The surface to be covered here is mixed. Two target loops frame a patch of strand. In the middle, I60, W62, M69 and L71 offer greasy surface, but Q17, S19, E21, Q64 and E98 sit among them and want polar partners. To one side the G65-P66-F67 loop presents a proline and an exposed aromatic ring; near it runs an N-terminal stretch with M9, P10 and R12. A binder has to bury the greasy part without stranding the polar groups.

The target is a PilZ domain-containing protein from Chloroflexota; many PilZ domains bind the signalling molecule cyclic di-GMP. All structures and all effects on binding described here come from computed predictions, not from laboratory measurements.

Target: MIQSERREMPRRDIVYQISYECFNARGEKVDVGTARTVNISGRGALIEMSRGVDLDASLILWIQGPFHMVLVKGAVVHSRLANDGSFHVGVRLMDIIEGTWEIWERIAQTRLEEERP

The binder is a small three-helix protein. Helices 2 and 3 cover most of the strand patch, and helix 1 reaches the F67 loop.

Starting binder: QLKLSKKLPKEVTPENKEEYLKAYKEYSKELFELYKKAKKEDDPEAEELIEEIEEEQNELNKIMQDFMVEQGMSARDMYSQFYDFYYYYFENQ

Here is the predicted structure of the unmutated complex.
Amino acid sequence: MIQSERREMPRRDIVYQISYECFNARGEKVDVGTARTVNISGRGALIEMSRGVDLDASLILWIQGPFHMVLVKGAVVHSRLANDGSFHVGVRLMDIIEGTWEIWERIAQTRLEEERP
Amino acid sequence: QLKLSKKLPKEVTPENKEEYLKAYKEYSKELFELYKKAKKEDDPEAEELIEEIEEEQNELNKIMQDFMVEQGMSARDMYSQFYDFYYYYFENQ
Repeated sequence: MIQSERREMPRRDIVYQISYECFNARGEKVDVGTARTVNISGRGALIEMSRGVDLDASLILWIQGPFHMVLVKGAVVHSRLANDGSFHVGVRLMDIIEGTWEIWERIAQTRLEEERP
Repeated sequence: QLKLSKKLPKEVTPENKEEYLKAYKEYSKELFELYKKAKKEDDPEAEELIEEIEEEQNELNKIMQDFMVEQGMSARDMYSQFYDFYYYYFENQ
């Protein structure tokens, strides 16, 4: 067995930095701040925030990886208070405002490749 | 182990922000070149270096984002400030 376990086992626990704008159901901006990713997928993201967000809210997210970035609009689909006092907010991707699907998938793929079966 | 020609101040301030941004861009380009080189190698030291580079760049990104949010910049404003910088990385990966 000469194949490198590194290709199959590299752990990349990358926490992407996020700046957000939060809008209520009436389209009014009600908050701005920063956040961190918990995970990203082709359908959306789970992010960690220091403040709660309403379930009918939407977010503009600037997601900044080490050498990639994207600006997206997402709909809040759930929000829960985590044990550490932060809020874990589930966001469904509604639109890529700036950037491309290739960039989004590259960001999501980094997490998926670390978890290869 | 990271071997870099430059170091950045640990924080950005209103007094140093222009100089800091210039140094940030030069430092990030140096990290990016090391990152590309490490990604082509397939050994444990290369994988460890990749992780160190990503962590270092992420810390720099956090410093800049925190400062810009404190200065009242929106997510869209910040994206616009960094567009050309990150477009270079996208084309060169």

### D66E

D66 sits on helix 2 of the binder, just within reach of the target's T34. The substitution keeps the negative charge and lengthens the side chain by one carbon.

Flag D66E as probably tighter than the starting binder; it becomes the best design so far. E66 still only grazes T34. Nearby, the binder's N61 gains a hydrogen bond to Q64, but the contacts at 66 itself do not explain the gain.

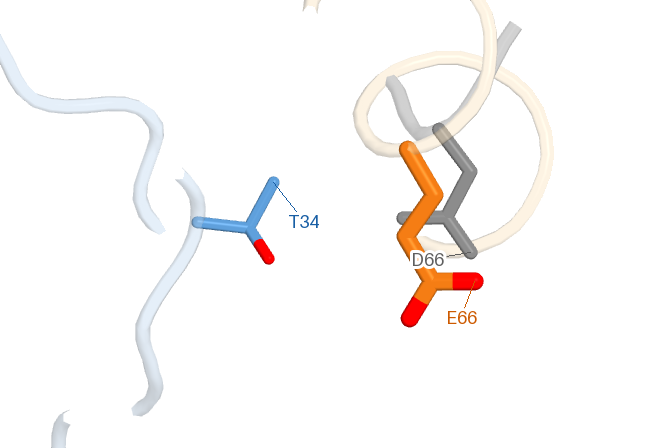
D66E beside the target's T34, with the old side chain in gray, the new one in orange and the target in blue. Each close-up shows one of several predicted models, with close polar atoms joined by dashes; the text counts only contacts that most of the models share.

### N61S, Q65L, E66D, R76H

Three of these positions are on helix 2. N61 lies against Q17 and Q64, hydrogen-bonding to Q64 and the backbone of G65. Q65 covers Q17, I18 and W62 and hydrogen-bonds to S19, Q64 and the backbone of I18 and S19. E66 is near T34. On helix 3, R76 rests on I60 and L71.

In this variant, the binder's predicted hold on the target is weaker, so the best design so far stands. L65 still covers Q17, I18 and S19, and reaches T34, but makes no hydrogen bonds. S61 has only marginal contact, D66 is little changed, and H76 leaves I60 and L71 for the edge of E21. One plausible cost is leucine's inability to satisfy the polar groups Q65 served, though four changes arrive together.

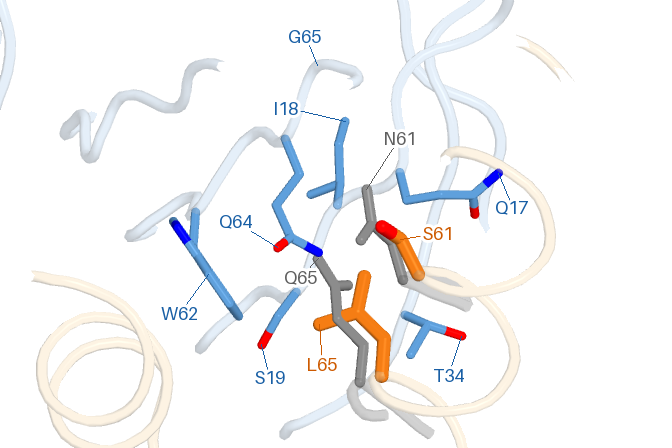
Q65L and N61S, with the target's Q17, I18, S19, T34, W62, Q64 and G65.

### N58V, Q65L, E66Q, R76L

N58, on helix 2, hovers near the target from I14 to Q17 and around Q64 to P66 without settling on any of them. Q65, E66 and R76 have the roles just described.

For this variant, the predicted strength of binding shrinks, and none of the substitutions is kept. V58 settles against P66, and L65 against Q17 and W62. Q66 loses touch with T34, while L76 keeps L71 but not I60. Again the hydrogen bonds of Q65 disappear, which may outweigh the added greasy contact; the combination cannot prove it.

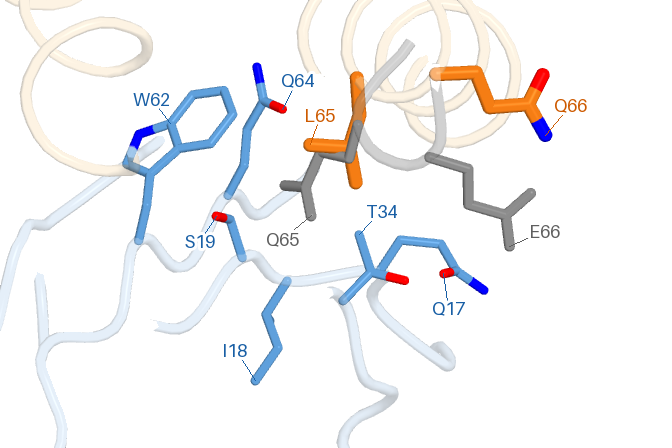
Q65L and E66Q, with the target's Q17, I18, S19, T34, W62 and Q64.

### N61R

This substitution tests position 61 alone, replacing a short polar side chain that touches Q17, Q64 and G65 with a long, charged one.

Flag N61R as probably indistinguishable from the best design so far, which is retained. R61 spreads over Q17, Q64, G65 and P66 but loses asparagine's hydrogen bonds. The broader contact may compensate. N58 also picks up a hydrogen bond to Q17, while I53 and E54 let go of the F67 loop.

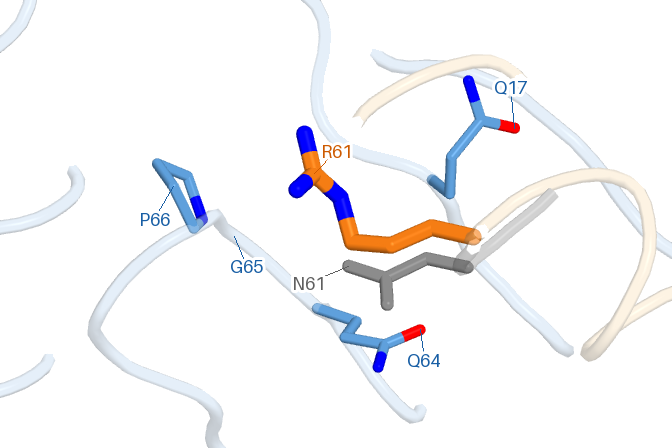
N61R, with the target's Q17, Q64, G65 and P66.

### N58H, N61T, Q65L, E66Q

All four positions are on helix 2, facing Q17, Q64 and the adjoining loops. N58 starts with loose contacts, N61 and Q65 with hydrogen bonds, and E66 with a light touch on T34.

In this variant, the binder's hold is predicted to be much weaker, and the best design so far is unchanged. H58 actually gains hydrogen bonds to Q17 and the backbone of V15. T61 keeps only Q64, L65 lies on Q17 and W62, and Q66 stays near T34. The new histidine contacts apparently do not repay what is lost, with the polar role of Q65 a likely part of the bill.

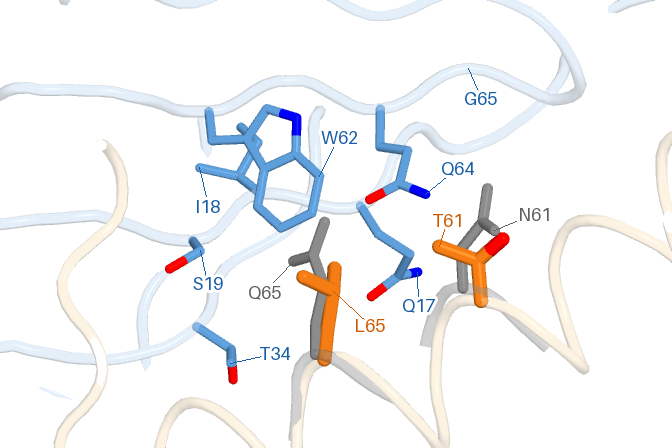
Q65L and N61T, with the target's Q17, I18, S19, T34, W62, Q64 and G65.

### A75K

A75 opens helix 3. Its small side chain nestles by S19 and E21, and its backbone hydrogen-bonds to E21. Lysine brings length and a positive charge to a spot beside a negative one.

For A75K, the predicted strength of binding shrinks sharply; alanine stays. K75 sprawls over S19, Y20, E21, I60, W62 and L71, and the backbone hydrogen bond to E21 is gone. R76 gains a salt bridge with E98, yet that does not rescue the design. The likely problem is bulk where the interface has room for little more than a methyl group.

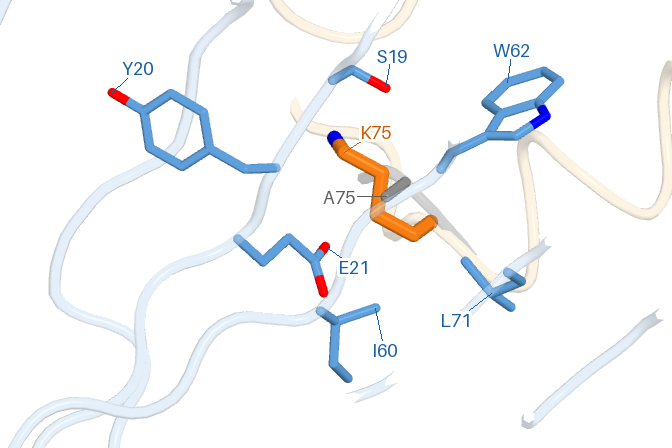
A75K, with the target's S19, Y20, E21, I60, W62 and L71.

### E11N

E11 is in a loop of the binder, away from the target. The substitution removes a negative charge.

Flag E11N as probably indistinguishable from the best design so far, which remains the reference. N11 makes no contact either, so a neutral result is unsurprising.

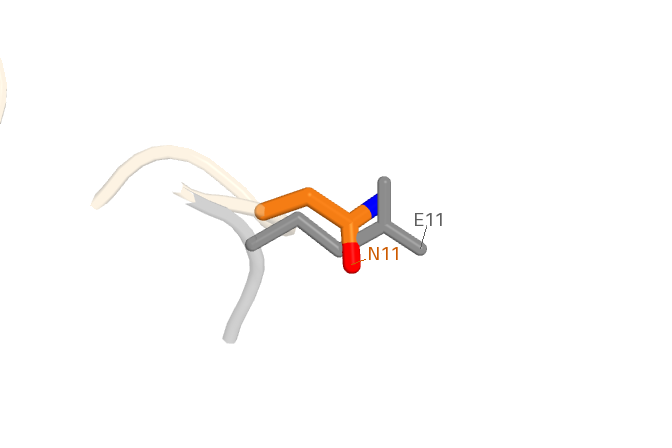
E11N, with no target residue close enough to be drawn.

### N61G, V69I, A75K

N61 contacts Q17, Q64 and G65; V69, farther along helix 2, rests on G33 and T34; A75 sits by S19 and E21.

In this variant, the binder's hold on the target is predicted to be much weaker, and nothing is carried forward. G61 has almost nothing left to offer Q64. I69 makes only light contact around V32, G33 and T34, and K75 again spreads over S19, Y20, E21, I60 and L71. The bulky lysine is a likely contributor, since it is also harmful alone; the other two changes cannot be judged here.

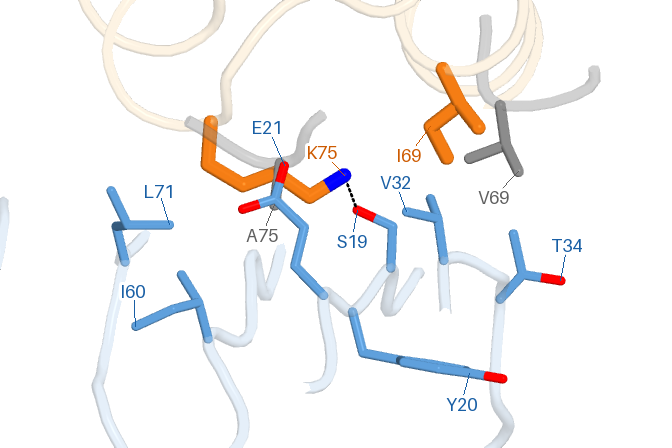
A75K and V69I, with the target's S19, Y20, E21, V32, T34, I60 and L71.

### F32Y, V69I, A75K

F32, on helix 1, stacks its greasy bulk against F67. V69 and A75 begin with the same contacts as before.

For this variant, the predicted strength of binding shrinks greatly, leaving the best design so far in place. Y32 keeps F67, but I69 loses the target, and K75 holds only S19. Lysine's size again offers a plausible reason, without clearing or convicting its companions.

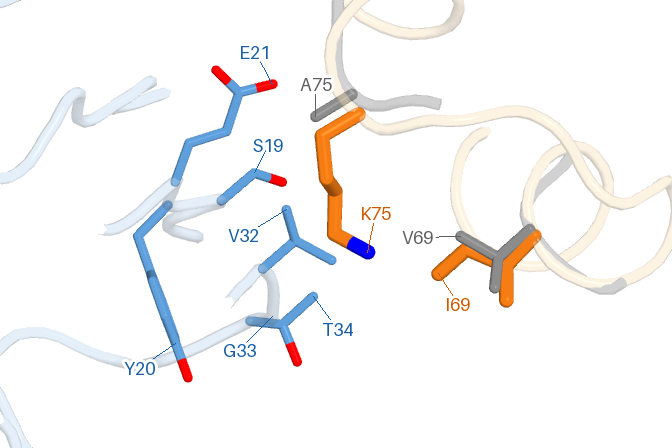
A75K and V69I, with the old binder laid onto the new pose and the target's S19, Y20, E21, V32, G33 and T34.

### Y24T, R76W, Y86L, Q93Y

Y24 on helix 1 hydrogen-bonds to Q64. On helix 3, R76 lies over I60 and L71, while Y86 covers Q64, F67, H68 and M69 and hydrogen-bonds to Q64 and the backbone of G65. Q93, near the binder's C-terminus, hydrogen-bonds to R106.

Flag this combination as probably much looser than the best design so far; all four original residues stay. T24 has no partner, W76 covers L71, I97 and E98, and Y93 trades R106 for H68. L86 retains only M69. Losing tyrosine's ring and hydroxyl at 86 is probably costly, but its share cannot be separated.

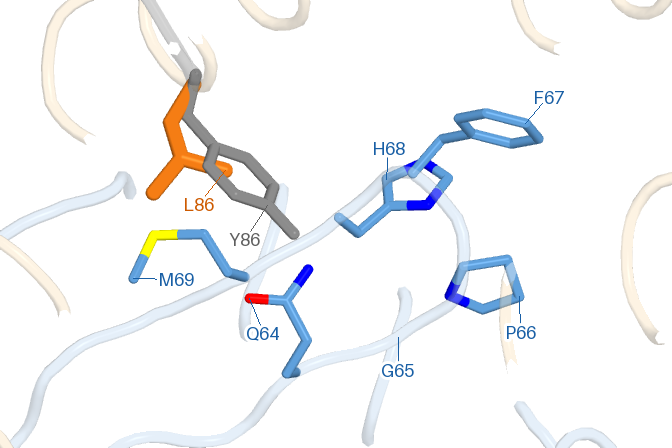
Y86L, with the target's Q64, G65, P66, F67, H68 and M69.

### S28V, F32R, Q57M, F82M

S28 and F32 on helix 1 face F67, S28 only lightly. Q57 on helix 2 covers P66 and F67, and F82 on helix 3 covers W62 and M69.

In this variant, the binder's predicted hold is much weaker, and the best design so far does not change. V28 drops away, but R32, M57 and M82 reach the same target residues as their predecessors. The contact pattern therefore explains little; swapping an aromatic ring for a charge against F67 is one possible cost.

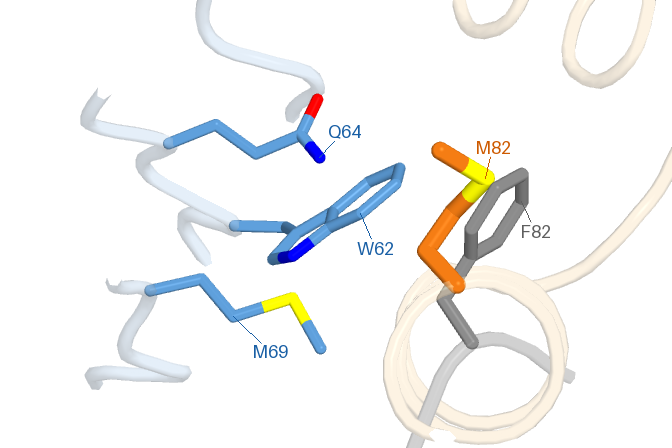
F82M, with the target's W62, Q64 and M69.

### Y24F, F32Y, A75K

Y24 hydrogen-bonds to Q64, F32 sits against F67, and A75 fits beside S19 and E21.

For this variant, the predicted strength of binding shrinks greatly, and none of the three is adopted. F24 has no target partner, Y32 still meets F67, and K75 leans on S19, E21 and W62. The oversized residue at 75 is again the likeliest burden, given its effect alone.

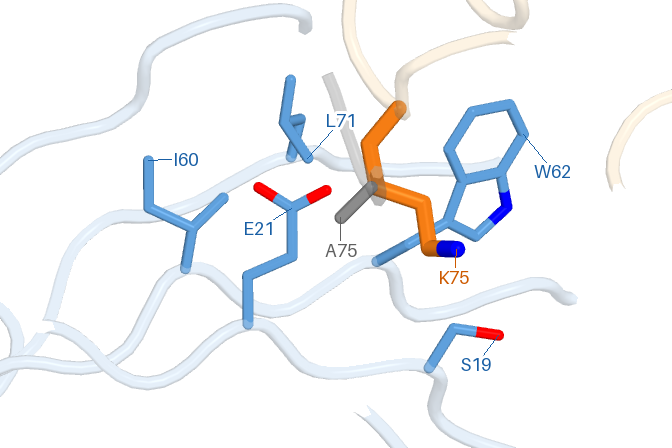
A75K, with the target's S19, E21, I60, W62 and L71.

### N58L, N61Q, F82K

N58 and N61 face the Q17 and Q64 region from helix 2. F82 presses an aromatic ring onto W62 and M69 from helix 3.

Flag this combination as probably much looser than the best design so far, which stays. The model finds no placement of the binder reliable enough to interpret, so new contacts cannot be described. A lysine charge facing W62 and M69 is a reasonable suspect, but only that.

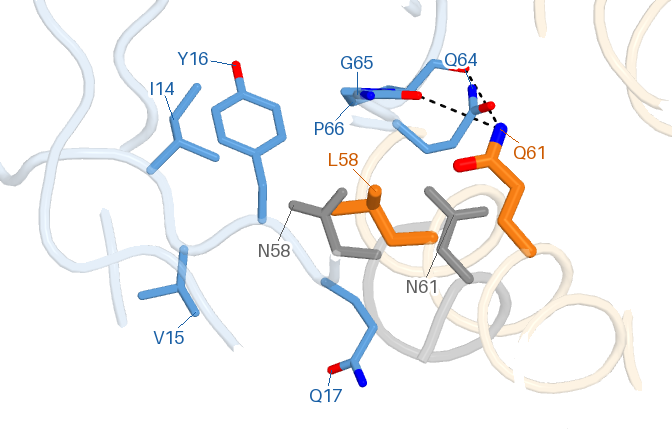
N58L and N61Q, with the target's I14, V15, Y16, Q17, Q64, G65 and P66.

### E51P

E51, on helix 2, comes near R12 without a firm contact. Proline removes its charge and is often awkward within a helix.

In the E51P variant, the binder's predicted hold on the target is unchanged, and glutamate is kept. P51 touches nothing on the target. The faint contact with R12 seems to have carried little weight.

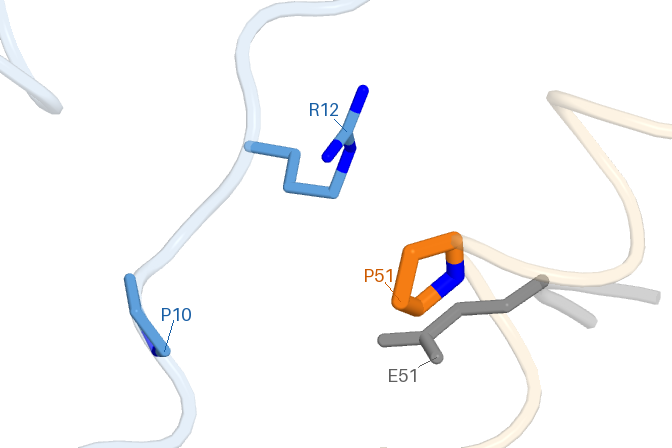
E51P, with the target's P10 and R12.

### Y35F

Y35 on helix 1 lies against F67. The substitution removes only its hydroxyl.

For Y35F, the predicted strength of binding persists, so tyrosine remains. F35 still covers F67, suggesting that the ring matters more here than the hydroxyl.

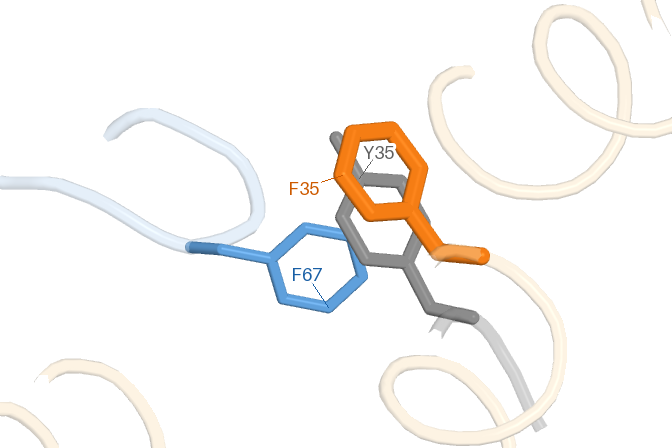
Y35F, with the target's F67.

### Y24F, F32Y, E47L, M78Q

Y24 hydrogen-bonds to Q64, and F32 covers F67. E47 on helix 2 has no target partner. M78 on helix 3 lies over S19 and W62.

Flag this combination as probably tighter than the best design so far; all four substitutions are carried forward. F24 makes no target contact, Y32 keeps F67, and L47 edges toward M9. Q78 stays on W62 and hydrogen-bonds to S19, a plausible advantage on mixed surface. R76 also gains a salt bridge with E98, so the credit remains shared.

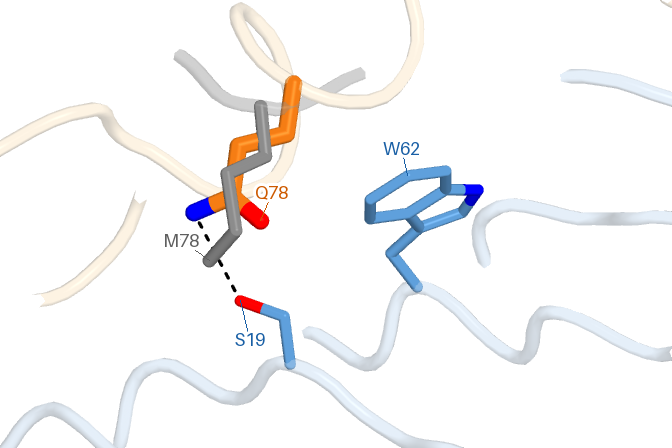
M78Q, with the target's S19 and W62.

### A75K in the updated binder

Position 75 again starts as alanine, touching E21 and hydrogen-bonding to it through its backbone, now with Q78 nearby in sequence.

In the A75K variant, the binder's hold is predicted to be much weaker, and alanine is retained. This time K75 keeps the backbone hydrogen bond to E21, adds one to S19, and covers Y20 and I60 as well. Even so it fails to help, which is consistent with bulk being the trouble.

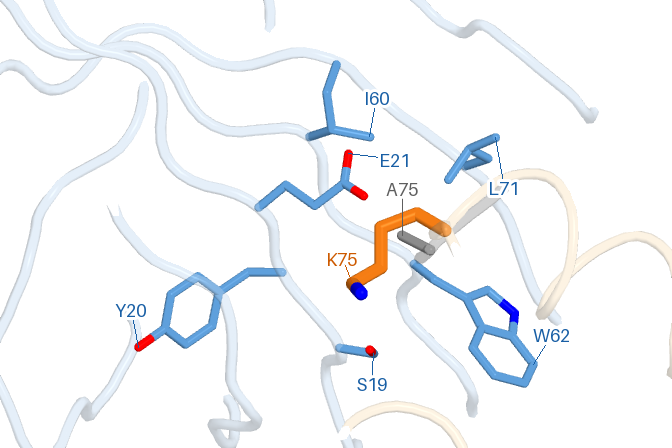
A75K, with the target's S19, Y20, E21, I60, W62 and L71.

### P44E, A46V, V69I

P44 and A46, on helix 2, have no target contacts in the best design so far. V69 rests on G33 and T34.

For this variant, the predicted strength of binding grows, and all three substitutions are kept. E44 and V46 remain without target partners, while I69 covers V32 and G33. The binder also resettles: Y20 now hydrogen-bonds to Q64, S28 to the backbone of P66, and F24 reaches P66. Isoleucine's extra greasy bulk may suit V32, but the three effects are not separated.

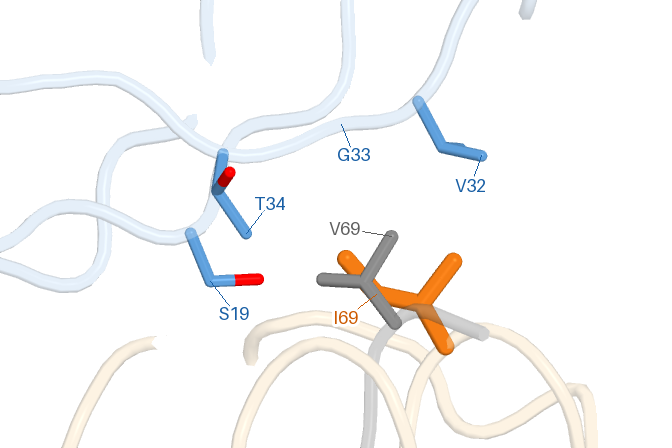
V69I, with the target's S19, V32, G33 and T34.

### Y79R

Y79, on helix 3, spans W62, M69, V70, L71 and E98. Arginine offers a charge to E98 in exchange for the aromatic ring.

Flag Y79R as probably much looser than the best design so far; tyrosine stays. R79 does form a salt bridge with E98 and keeps W62 and M69, but V70 and L71 are lost. The binder also shifts, giving up the new contacts of Y20, F24 and S28. The salt bridge probably does not repay the lost aromatic cover.

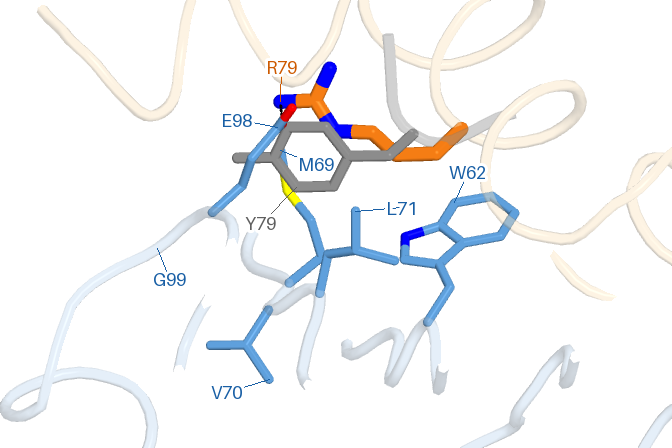
Y79R, with the target's W62, M69, V70, L71, E98 and G99.

### The overall best

The best design overall is the one that took up P44E, A46V and V69I, on top of D66E, Y24F, F32Y, E47L and M78Q. It is predicted to bind far better than the starting binder.

Final binder: QLKLSKKLPKEVTPENKEEYLKAFKEYSKELYELYKKAKKEDDEEVLELIEEIEEEQNELNKIMQEFMIEQGMSARDQYSQFYDFYYYYFENQ

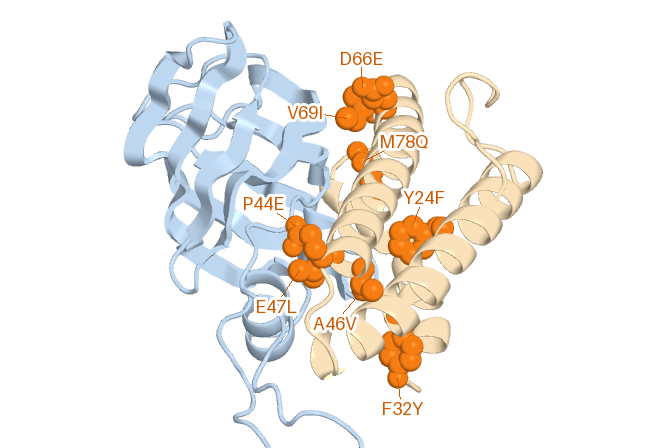
The whole final complex, with the target in pale blue, the binder in pale orange and the side chains that differ from the start as orange spheres.

### What this target wants from a binder

The predictions favor a small residue at 75, beside S19 and E21. Lysine there is harmful alone in two backgrounds, whatever contacts it gains. They also favor an aromatic at 79 over W62 and L71; arginine fails even with a salt bridge to E98.

Around the polar groups, keep glutamine at 65, where leucine appears only in losing combinations, and consider glutamine at 78, which can serve S19 while covering W62. Position 61 tolerates arginine. Tyrosine at 86 and phenylalanine at 82 look worth keeping, though their replacements were never tested alone.

Against F67, use aromatic rings at 32 and 35; the hydroxyl at 35 seems dispensable. Isoleucine at 69 is compatible with the best design, but its own contribution is unknown. Positions 11 and 51 have little influence in the changes tried. Above all, avoid buying one charged contact with bulk that does not fit or with the loss of greasy cover.